Student: The target is a CsbD family protein from Chloroflexota.

Target sequence: MADHSLRDRIQGDWKQLSGSVHHEWSKLTRDDVGQIKGNVEILAGKIQERYSVTEAEASKQIEQWISTFQAYKAKQTNSDPSSES

Starting antibody Fv: VH: EVQLLESGGGVVQPGGSLRLSCAASGFTFSLYDMNWVRQAPGRGLEWVSAIGIRGSNTYYADSVKGRFTISRDNSKNTLYLQMNSLRAEDTAVYYCAKDQRGYYSSYEDYGLDYWGQGTLVTVSS VL: DIVMTQSPLSLPVTPGEPASISCRSSQSMLGKSGLNFLDWYLQKPGQSPQLLIYLASNRASGVPDRFSGSGSGTDFTLKISRVEAEDVGVYYCMQDLDYPFTFGQGTRLEIK

In silico complex, binder last:
């Protein structure tokens, strides 16, 4: 699915990431999102179930989501000039 | 400070239309789901509609489906409710409410944490 | 639609005494996540509603600790340990598990 670095990041940053999951995958129920608890394999399973997509496609979407989230994070850092990146 | 300010209420005949607006300030509007909740005079609260941060995910109470349309303009920090085919039972104060749940929030941040003052819609005579 | 039923509908209290309001749902609010999707609101006279409790037991920002929520599944309770005059108003539970979201009919708290 994802390498250890991606898995660890999702687990470690879950509190910050979890709100965006509902907004990126609107077919996931509120309870679906609550079950993930930073486990990327559970997230991928929920995507496969709700969107009827393959594991490979779910993994691709997760990688795109993290890339998008990192871009948002970098943009917010640049918008606050008192912050060092 | 978060502020939500509804406008566009008034008196309208049955079958008429109104468009409500809610001007938002004090938070990054585009990062939060938004809701309309109404309260008929002397009655309890009724949830009406919700809209996701991008404006594409919309949800409605059965009593308003097909007649009301929620929308948002993130560039103007404004939430809208287009109300068509109005009925007497739509008479209420309409509140704009911010969801606590945002793009960067935890999945555990729930509830409608800020509400506007409301705007009165009267469907009569 | 999920039906939310509150009791009592009217609750006169003496200041300084505790108050308890019940909310029952037509189906379980407890998800597989372990979360209960039940919130409490207060509407003071002449004011807009305000969030008191979310996910059954979490106090919203700025809410005094004399307010507490408890319960799971279909049965929930809002407690005020010592009622103050400013607590007068109508209390609503709301489920936010599934659309459409639904409120209880309200409990009017009054000072005797």
């Amino acid at each position: 699915m994802a390498d250890h670095s991606l898995r660890d990041r999702i687990q470690g940053d879950w509190k910050q990431l979890s709100g965006s999951v509902h907004h990126e995958w609107s077919k996931l129920t509120r309870d679906d999102v609550g079950q993930i608890k930073g486990n990327v394999e559970i997230l991928a399973g929920k995507i496969q179930e709700r969107y009827s997509v393959t594991e490979a496609e779910a993994s691709k979407q997760i990688e795109q989501w993290i890339s998008t989230f990192q871009a948002y994070k970098a943009k917010q850092t640049n918008s606050d000039p008192s912050s060092e990146s | 400070e978060v502020q939500l300010l509804e406008s566009g209420g008034g008196v309208v005949q049955p079958g008429g239309s109104l468009r409500l607006s809610c001007a938002a300030s004090g938070f990054t509007f585009s990062l939060y789901d938004m809701n309309w909740v109404r309260q008929a005079p002397g009655r309890g609260l009724e949830w009406v509609s919700a809209i996701g941060i991008r404006g594409s995910n919309t949800y409605y109470a059965d009593s308003v489906k097909g007649r009301f349309t929620i929308s948002r303009d993130n560039s103007k920090n404004t939430l809208y409710l287009q109300m068509n085919s109005l009925r007497a039972e739509d008479t209420a104060v309409y509140y704009c409410a911010k969801d606590q749940r945002g793009y960067y929030s935890s999945y555990e941040d729930y509830g409608l944490d800020y509400w506007g003052q409301g705007t009165l819609v009267t469907v009569s005579s | 639609d999920i039906v939310m039923t509150q009791s009592p509908l009217s609750l006169p209290v003496t200041p300084g005494e505790p108050a308890s309001i019940s909310c029952r749902s037509s189906q379980s609010m407890l998800g597989k996540s372990g979360l209960n999707f039940l919130d409490w609101y207060l509407q003071k006279p002449g004011q807009s509603p305000q969030l008191l409790i979310y996910l059954a037991s979490n106090r919203a920002s700025g809410v005094p600790d004399r307010f507490s929520g408890s319960g799971s599944g279909t049965d929930f309770t809002l407690k005020i340990s010592r009622v103050e005059a400013e607590d007068v108003g109508v209390y609503y539970c709301m489920q936010d598990l599934d659309y459409p979201f639904t409120f209880g009919q309200g409990t009017r708290l009054e000072i005797k």

All structures and binding outcomes here are computed predictions, not measurements.

What happens with VH Y103L/S106K, numbering each chain sequentially?

Tutor: Both sit in CDR-H3. Y103 pairs its backbone with the target's S20, hydrogen-bonds to E24 and rests against S20, H23, F69 and Y72, while S106 only grazes K15, S18 and G19. The variant ranks worse, so the starting design remains the running best. No reliable pose emerges. Losing the tyrosine's ring and hydroxyl is a plausible cause, but the lysine could also contribute.

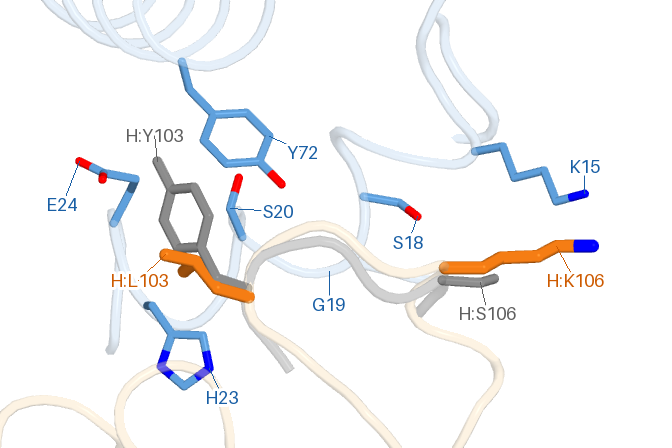
VH Y103L/S106K near target S20, H23 and E24, with old side chains gray, new ones orange and target residues blue. Each close-up shows one of several predicted models, with close polar atoms joined by dashes; only those that persist from model to model count as bonds in the text.

Student: What about VL F37H/F101Q?

Tutor: F37 in CDR-L1 lies against the target's R30 and D31, and F101 in CDR-L3 against R30. Predicted affinity is about unchanged, and the pair is not kept. H37 preserves its contacts and adds a hydrogen bond to D31, while Q101 hardly reaches R30. A gain may offset a loss, or neither may matter much.

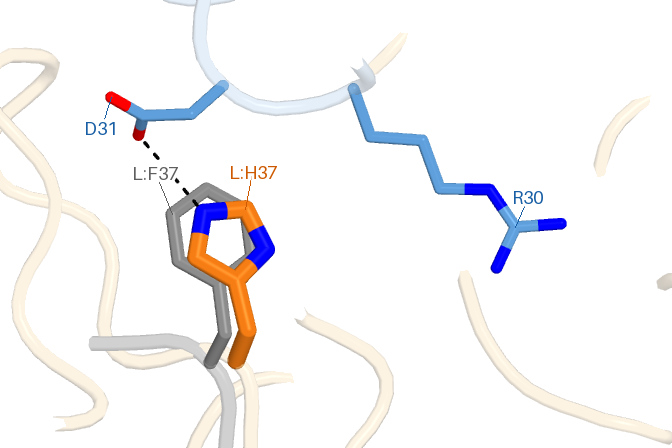
VL F37H beside target R30 and D31.

Student: And VH R54H, in CDR-H2?

Tutor: R54 forms a salt bridge with the target's E24 and a hydrogen bond to the backbone of H23. The replacement ranks about level and is set aside. Histidine gives up both bonds and merely brushes H23, so they appear to add little, perhaps because water competes for these groups.

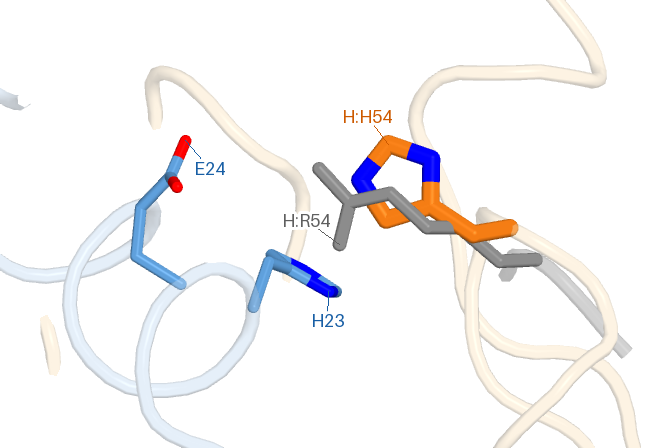
VH R54H with target H23 and E24.

Student: How does VH D33L/Y103N fare?

Tutor: D33 in CDR-H1 lightly touches the target's H22 and H23, and Y103 has its contacts around S20, H23, E24, F69 and Y72. Predicted affinity falls sharply, and the pair is dropped. There is no trustworthy pose to inspect. Asparagine cannot cover the surface a tyrosine does, and leucine removes a charge near polar residues, so either could be responsible.

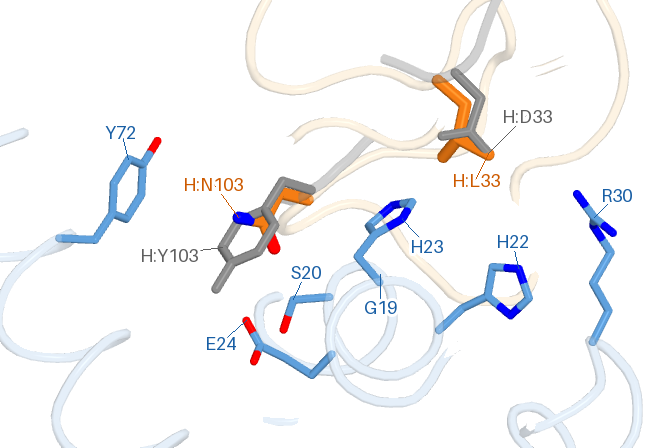
VH D33L/Y103N near target S20, H22, H23 and E24.

Student: What does VH S106R do alone?

Tutor: The serine skims the target's K15, S18 and G19. With arginine the modelled interaction holds steady, and the running best stays. R106 leans on K15, and VH L31 picks up a contact with the target's Y72. A long cation evidently fits here, which hints that Y103L was the costlier replacement in the first round, though lysine may behave differently.

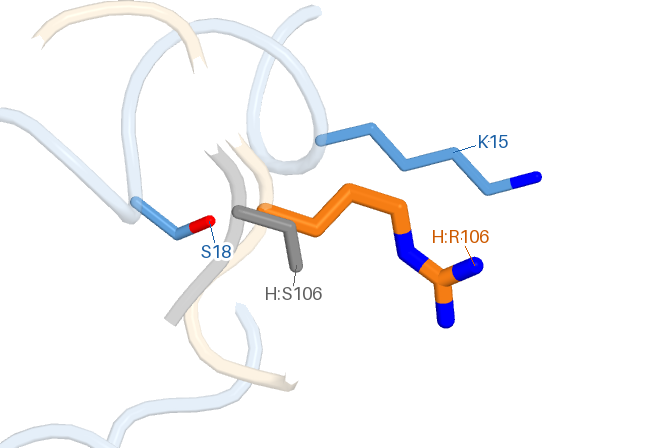
VH S106R beside target K15 and S18.

Student: What about VL G31L/S33R, in CDR-L1?

Tutor: G31 is just within reach of the target's D31. S33 hydrogen-bonds to that aspartate through both backbone and side chain, and sits against the target's G34 and Q35. This variant underperforms in silico and is left behind. Its pose is uncertain, but both replacements add bulk, which may crowd a loop lying close to the helix.

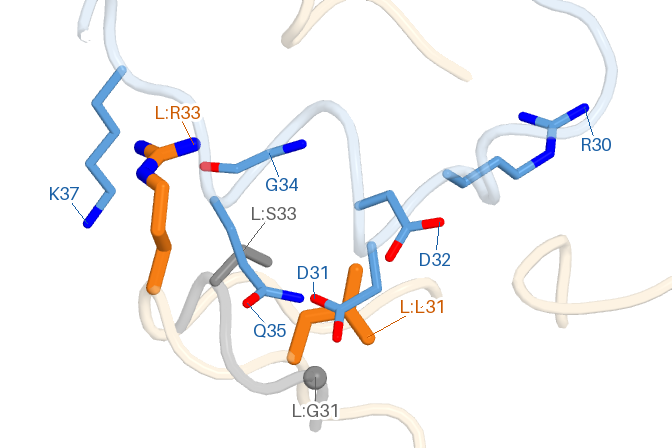
VL G31L/S33R laid onto the earlier design's pose, near target D31, G34 and Q35.

Student: And VH R101Q, in CDR-H3?

Tutor: R101 rests on the target's H22, with its positive charge close to the target's R30. Predicted affinity rises, making this the running best. Glutamine keeps the H22 contact without the charge, so relief of repulsion is the likely reason. Nearby, VH Y104 gains packing and a hydrogen bond with the target's K73, and VH Y107 trades the target's V33 for W14.

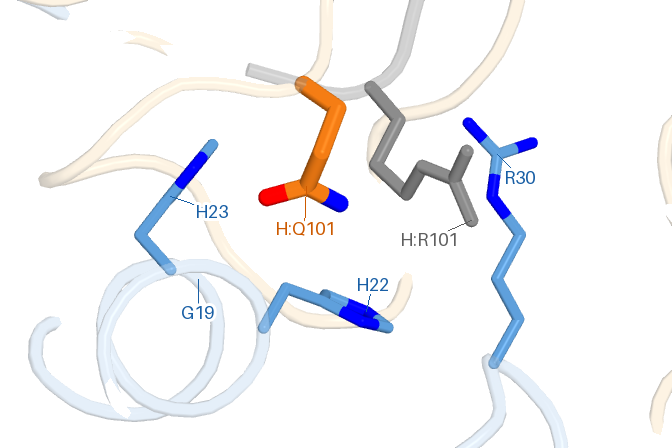
VH R101Q with target H22 and R30.

Student: On that background, what comes of VH Y114H with VL S33T?

Tutor: VH Y114, at the end of CDR-H3, has no lasting target contact, while VL S33 bonds to the target's D31 and nestles against G34 and Q35. The design ranks far worse and is discarded, with no dependable pose. Threonine keeps a hydroxyl, but its extra methyl may not fit. Alternatively, Y114 may support the loop from behind.

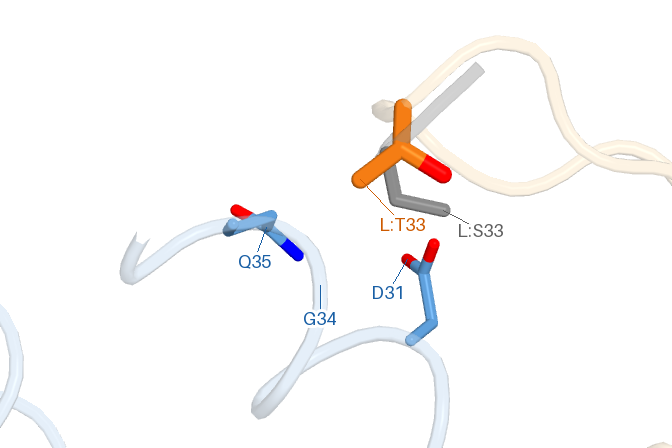
VL S33T near target D31, G34 and Q35.

Student: What happens with VH D33E/Y107I?

Tutor: D33 barely reaches the target's H23. Y107 lies against the target's W14, S18 and G34, with a backbone hydrogen bond to S18. The modelled interaction gets stronger, and both replacements join the running best.

E33 now forms a salt bridge with the target's R30, hydrogen-bonds to H22 and packs against H23, probably thanks to its extra methylene. I107 keeps the backbone bond and settles among S18, H22, R30 and V33. Meanwhile VL D96 and VL F101 lose their hold on R30. Either replacement could account for the gain.

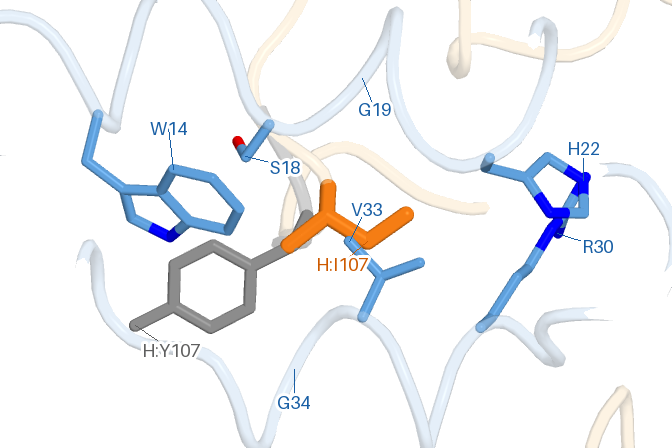
VH Y107I among target S18, H22, R30 and V33.

Student: And VH L31K/Y104I?

Tutor: L31 in CDR-H1 grazes the target's Y72, and Y104 rests on F69 and Y72. Predicted affinity falls, so neither is adopted here. Yet K31 meets Y72 and hydrogen-bonds to Q76, I104 touches F69, Y72, K73 and Q76, and VH N57 bonds to the target's S26. These added contacts do not explain the decline.

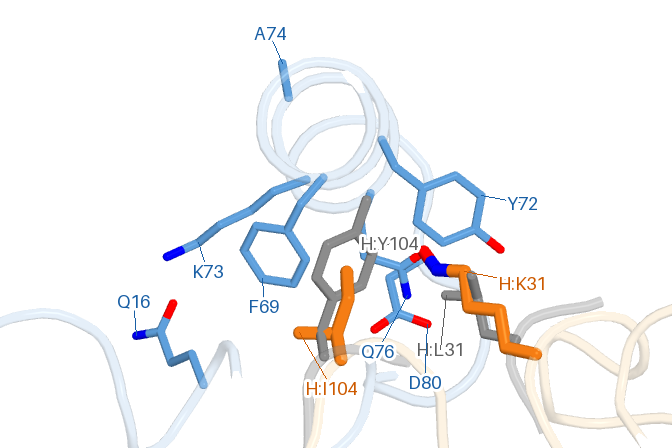
VH L31K/Y104I near target F69, Y72, K73 and Q76.

Student: What about VH F27L/G102P?

Tutor: F27 in CDR-H1 makes no steady target contact, and G102 in CDR-H3 brushes the target's G19 and H23. The pair ranks worse and is not retained. Neither new residue holds a contact, and the pose shifts: VH I107 leaves the target's R30, while VH N57 meets S26 and VH Q101 meets G19. Proline may force an awkward backbone, or leucine may alter the support beneath CDR-H1.

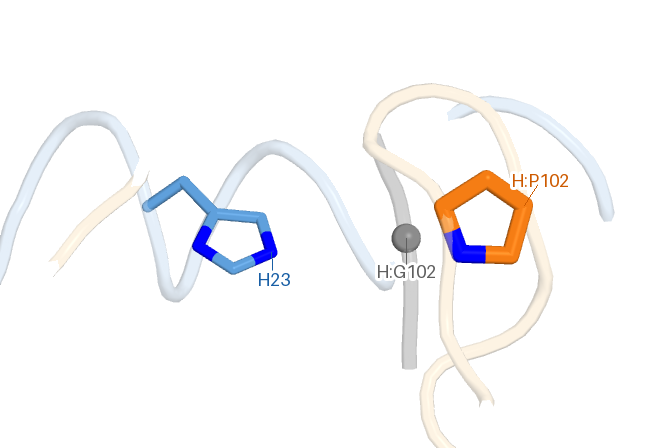
VH G102P beside target H23.

Student: How does VH K98H/Y104V compare?

Tutor: K98, at the base of CDR-H3, stays clear of the target, and Y104 lies on the target's F69 and Y72. There is no clear change in predicted affinity, so the running best stands. H98 also stays clear, while V104 touches F69, K73 and Q76. VH L31 gains the target's Q76, and VH I107 loses H22. A ring at VH 104 is thus dispensable, at least alongside H98.

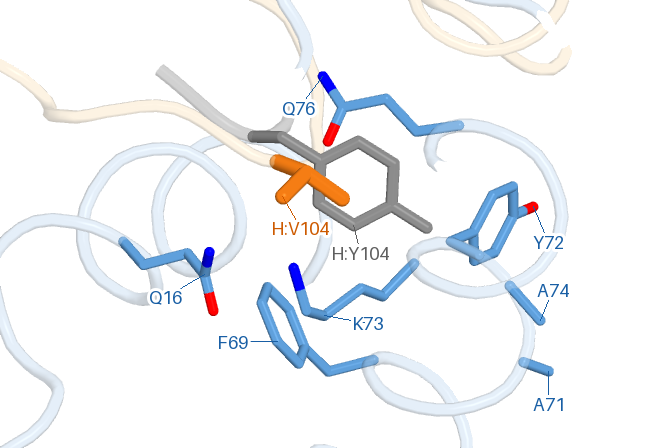
VH Y104V near target F69, Y72, K73 and Q76.

Student: And VH L31K/Y110I?

Tutor: L31 has only its faint touch on the target's Y72, and Y110 in CDR-H3 lies against the target's R30. This pair outperforms the running best in silico and takes its place. I110 still packs on R30, while K31 has no stable contact. The pose shifts, bringing VH Y32 onto the target's E84 and VH Y104 onto S20. That reseating may be the benefit, but neither replacement can be singled out.

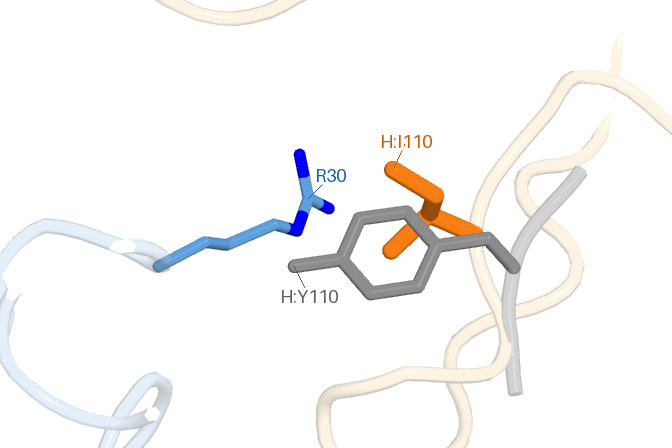
VH Y110I against target R30.

Student: What does VH Y104I do by itself now?

Tutor: Y104 spans the target's S20, F69 and Y72. The modelled interaction gets weaker, so tyrosine stays. Isoleucine touches F69, Y72 and K73 but misses S20. VH Y103 gains F69 and Y72, and VH S105 pairs its backbone with the target's Q16, but VH Y32 loses E84 and VH R54 loses its bond to H23. Isoleucine may seat the loop less well, although the valine result argues against a simple need for a ring.

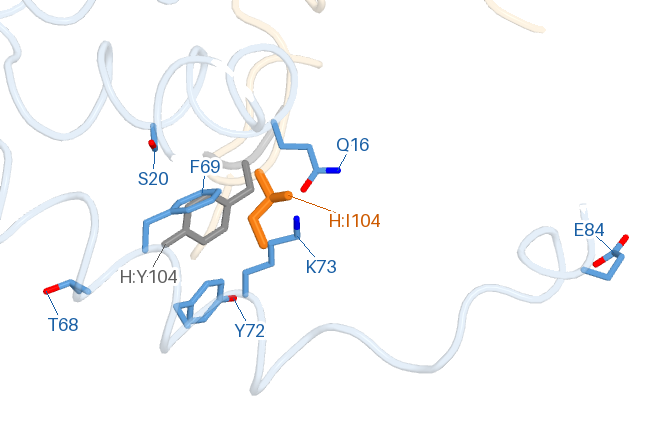
VH Y104I near target S20, F69, Y72 and K73.

Student: And VH Y104I with VL F101L?

Tutor: VH Y104 covers that same patch, and VL F101 by now scarcely touches the target's R30. Predicted affinity falls, and the pair is dropped. VL L101 makes no steady contact, while VH I104 reaches the target's Q16, F69, Y72, K73 and Q76. VH K31 gains Y72 and VH Y103 gains F69 and Y72, but VH Y32 again loses E84. Since Y104I is unfavorable alone, it could explain this result too.

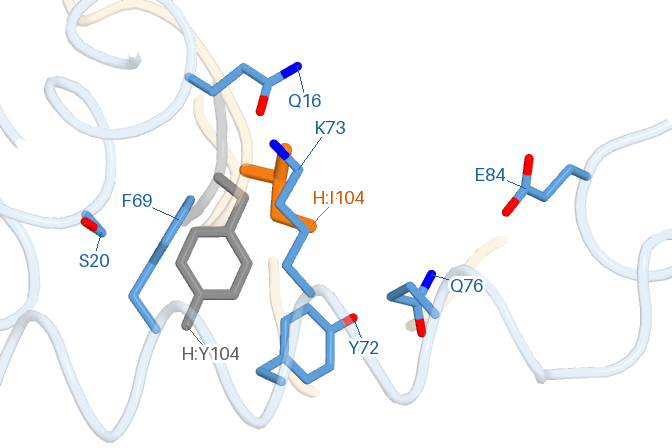
VH Y104I among target Q16, F69, Y72, K73 and Q76.

Student: Which design is best overall?

Tutor: The one carrying VH L31K/D33E/R101Q/Y107I/Y110I, with VL unchanged. It ranks far better than the start, and its predicted interface is moderately confident.

Final sequence: VH: EVQLLESGGGVVQPGGSLRLSCAASGFTFSKYEMNWVRQAPGRGLEWVSAIGIRGSNTYYADSVKGRFTISRDNSKNTLYLQMNSLRAEDTAVYYCAKDQQGYYSSIEDIGLDYWGQGTLVTVSS VL: DIVMTQSPLSLPVTPGEPASISCRSSQSMLGKSGLNFLDWYLQKPGQSPQLLIYLASNRASGVPDRFSGSGSGTDFTLKISRVEAEDVGVYYCMQDLDYPFTFGQGTRLEIK

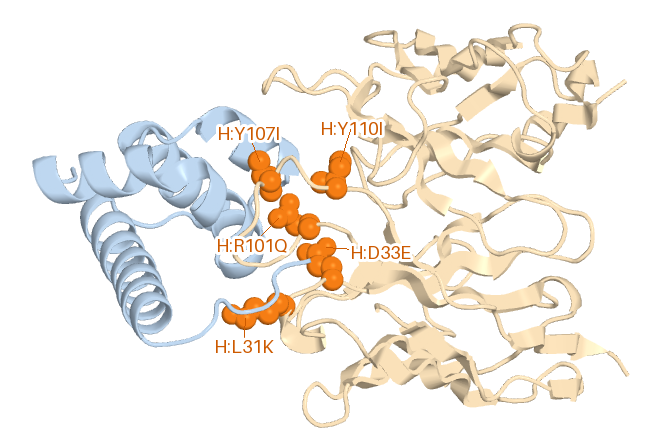
The final complex, with the target pale blue, the binder pale orange and side chains that differ from the start as orange spheres.

Student: So what does this target want from a binder?

Tutor: The predictions favor acidic and nonpolar company for the target's R30. VH E33 and D99 form salt bridges with it, while VH I107, VH I110 and VL F37 pack around it. Neutral glutamine at VH 101 does better than arginine, the only gain traced to a single replacement.

They also favor CDR-H3 running along the target's K15 to S20, hydrogen-bonded through the backbone of VH 103 and 105 to 107. Tyrosine suits VH 103, where it reaches the target's H23 and E24, and VH 104, over F69 and Y72. Small serine suits VL 33, against the target's D31, G34 and Q35. VH 54 and 106 appear more forgiving.

The clearest things to avoid are a positive charge at VH 101 and isoleucine at VH 104. Replacing VH Y103, enlarging VL S33 and putting proline at VH 102 also look risky, though each appears only alongside another replacement.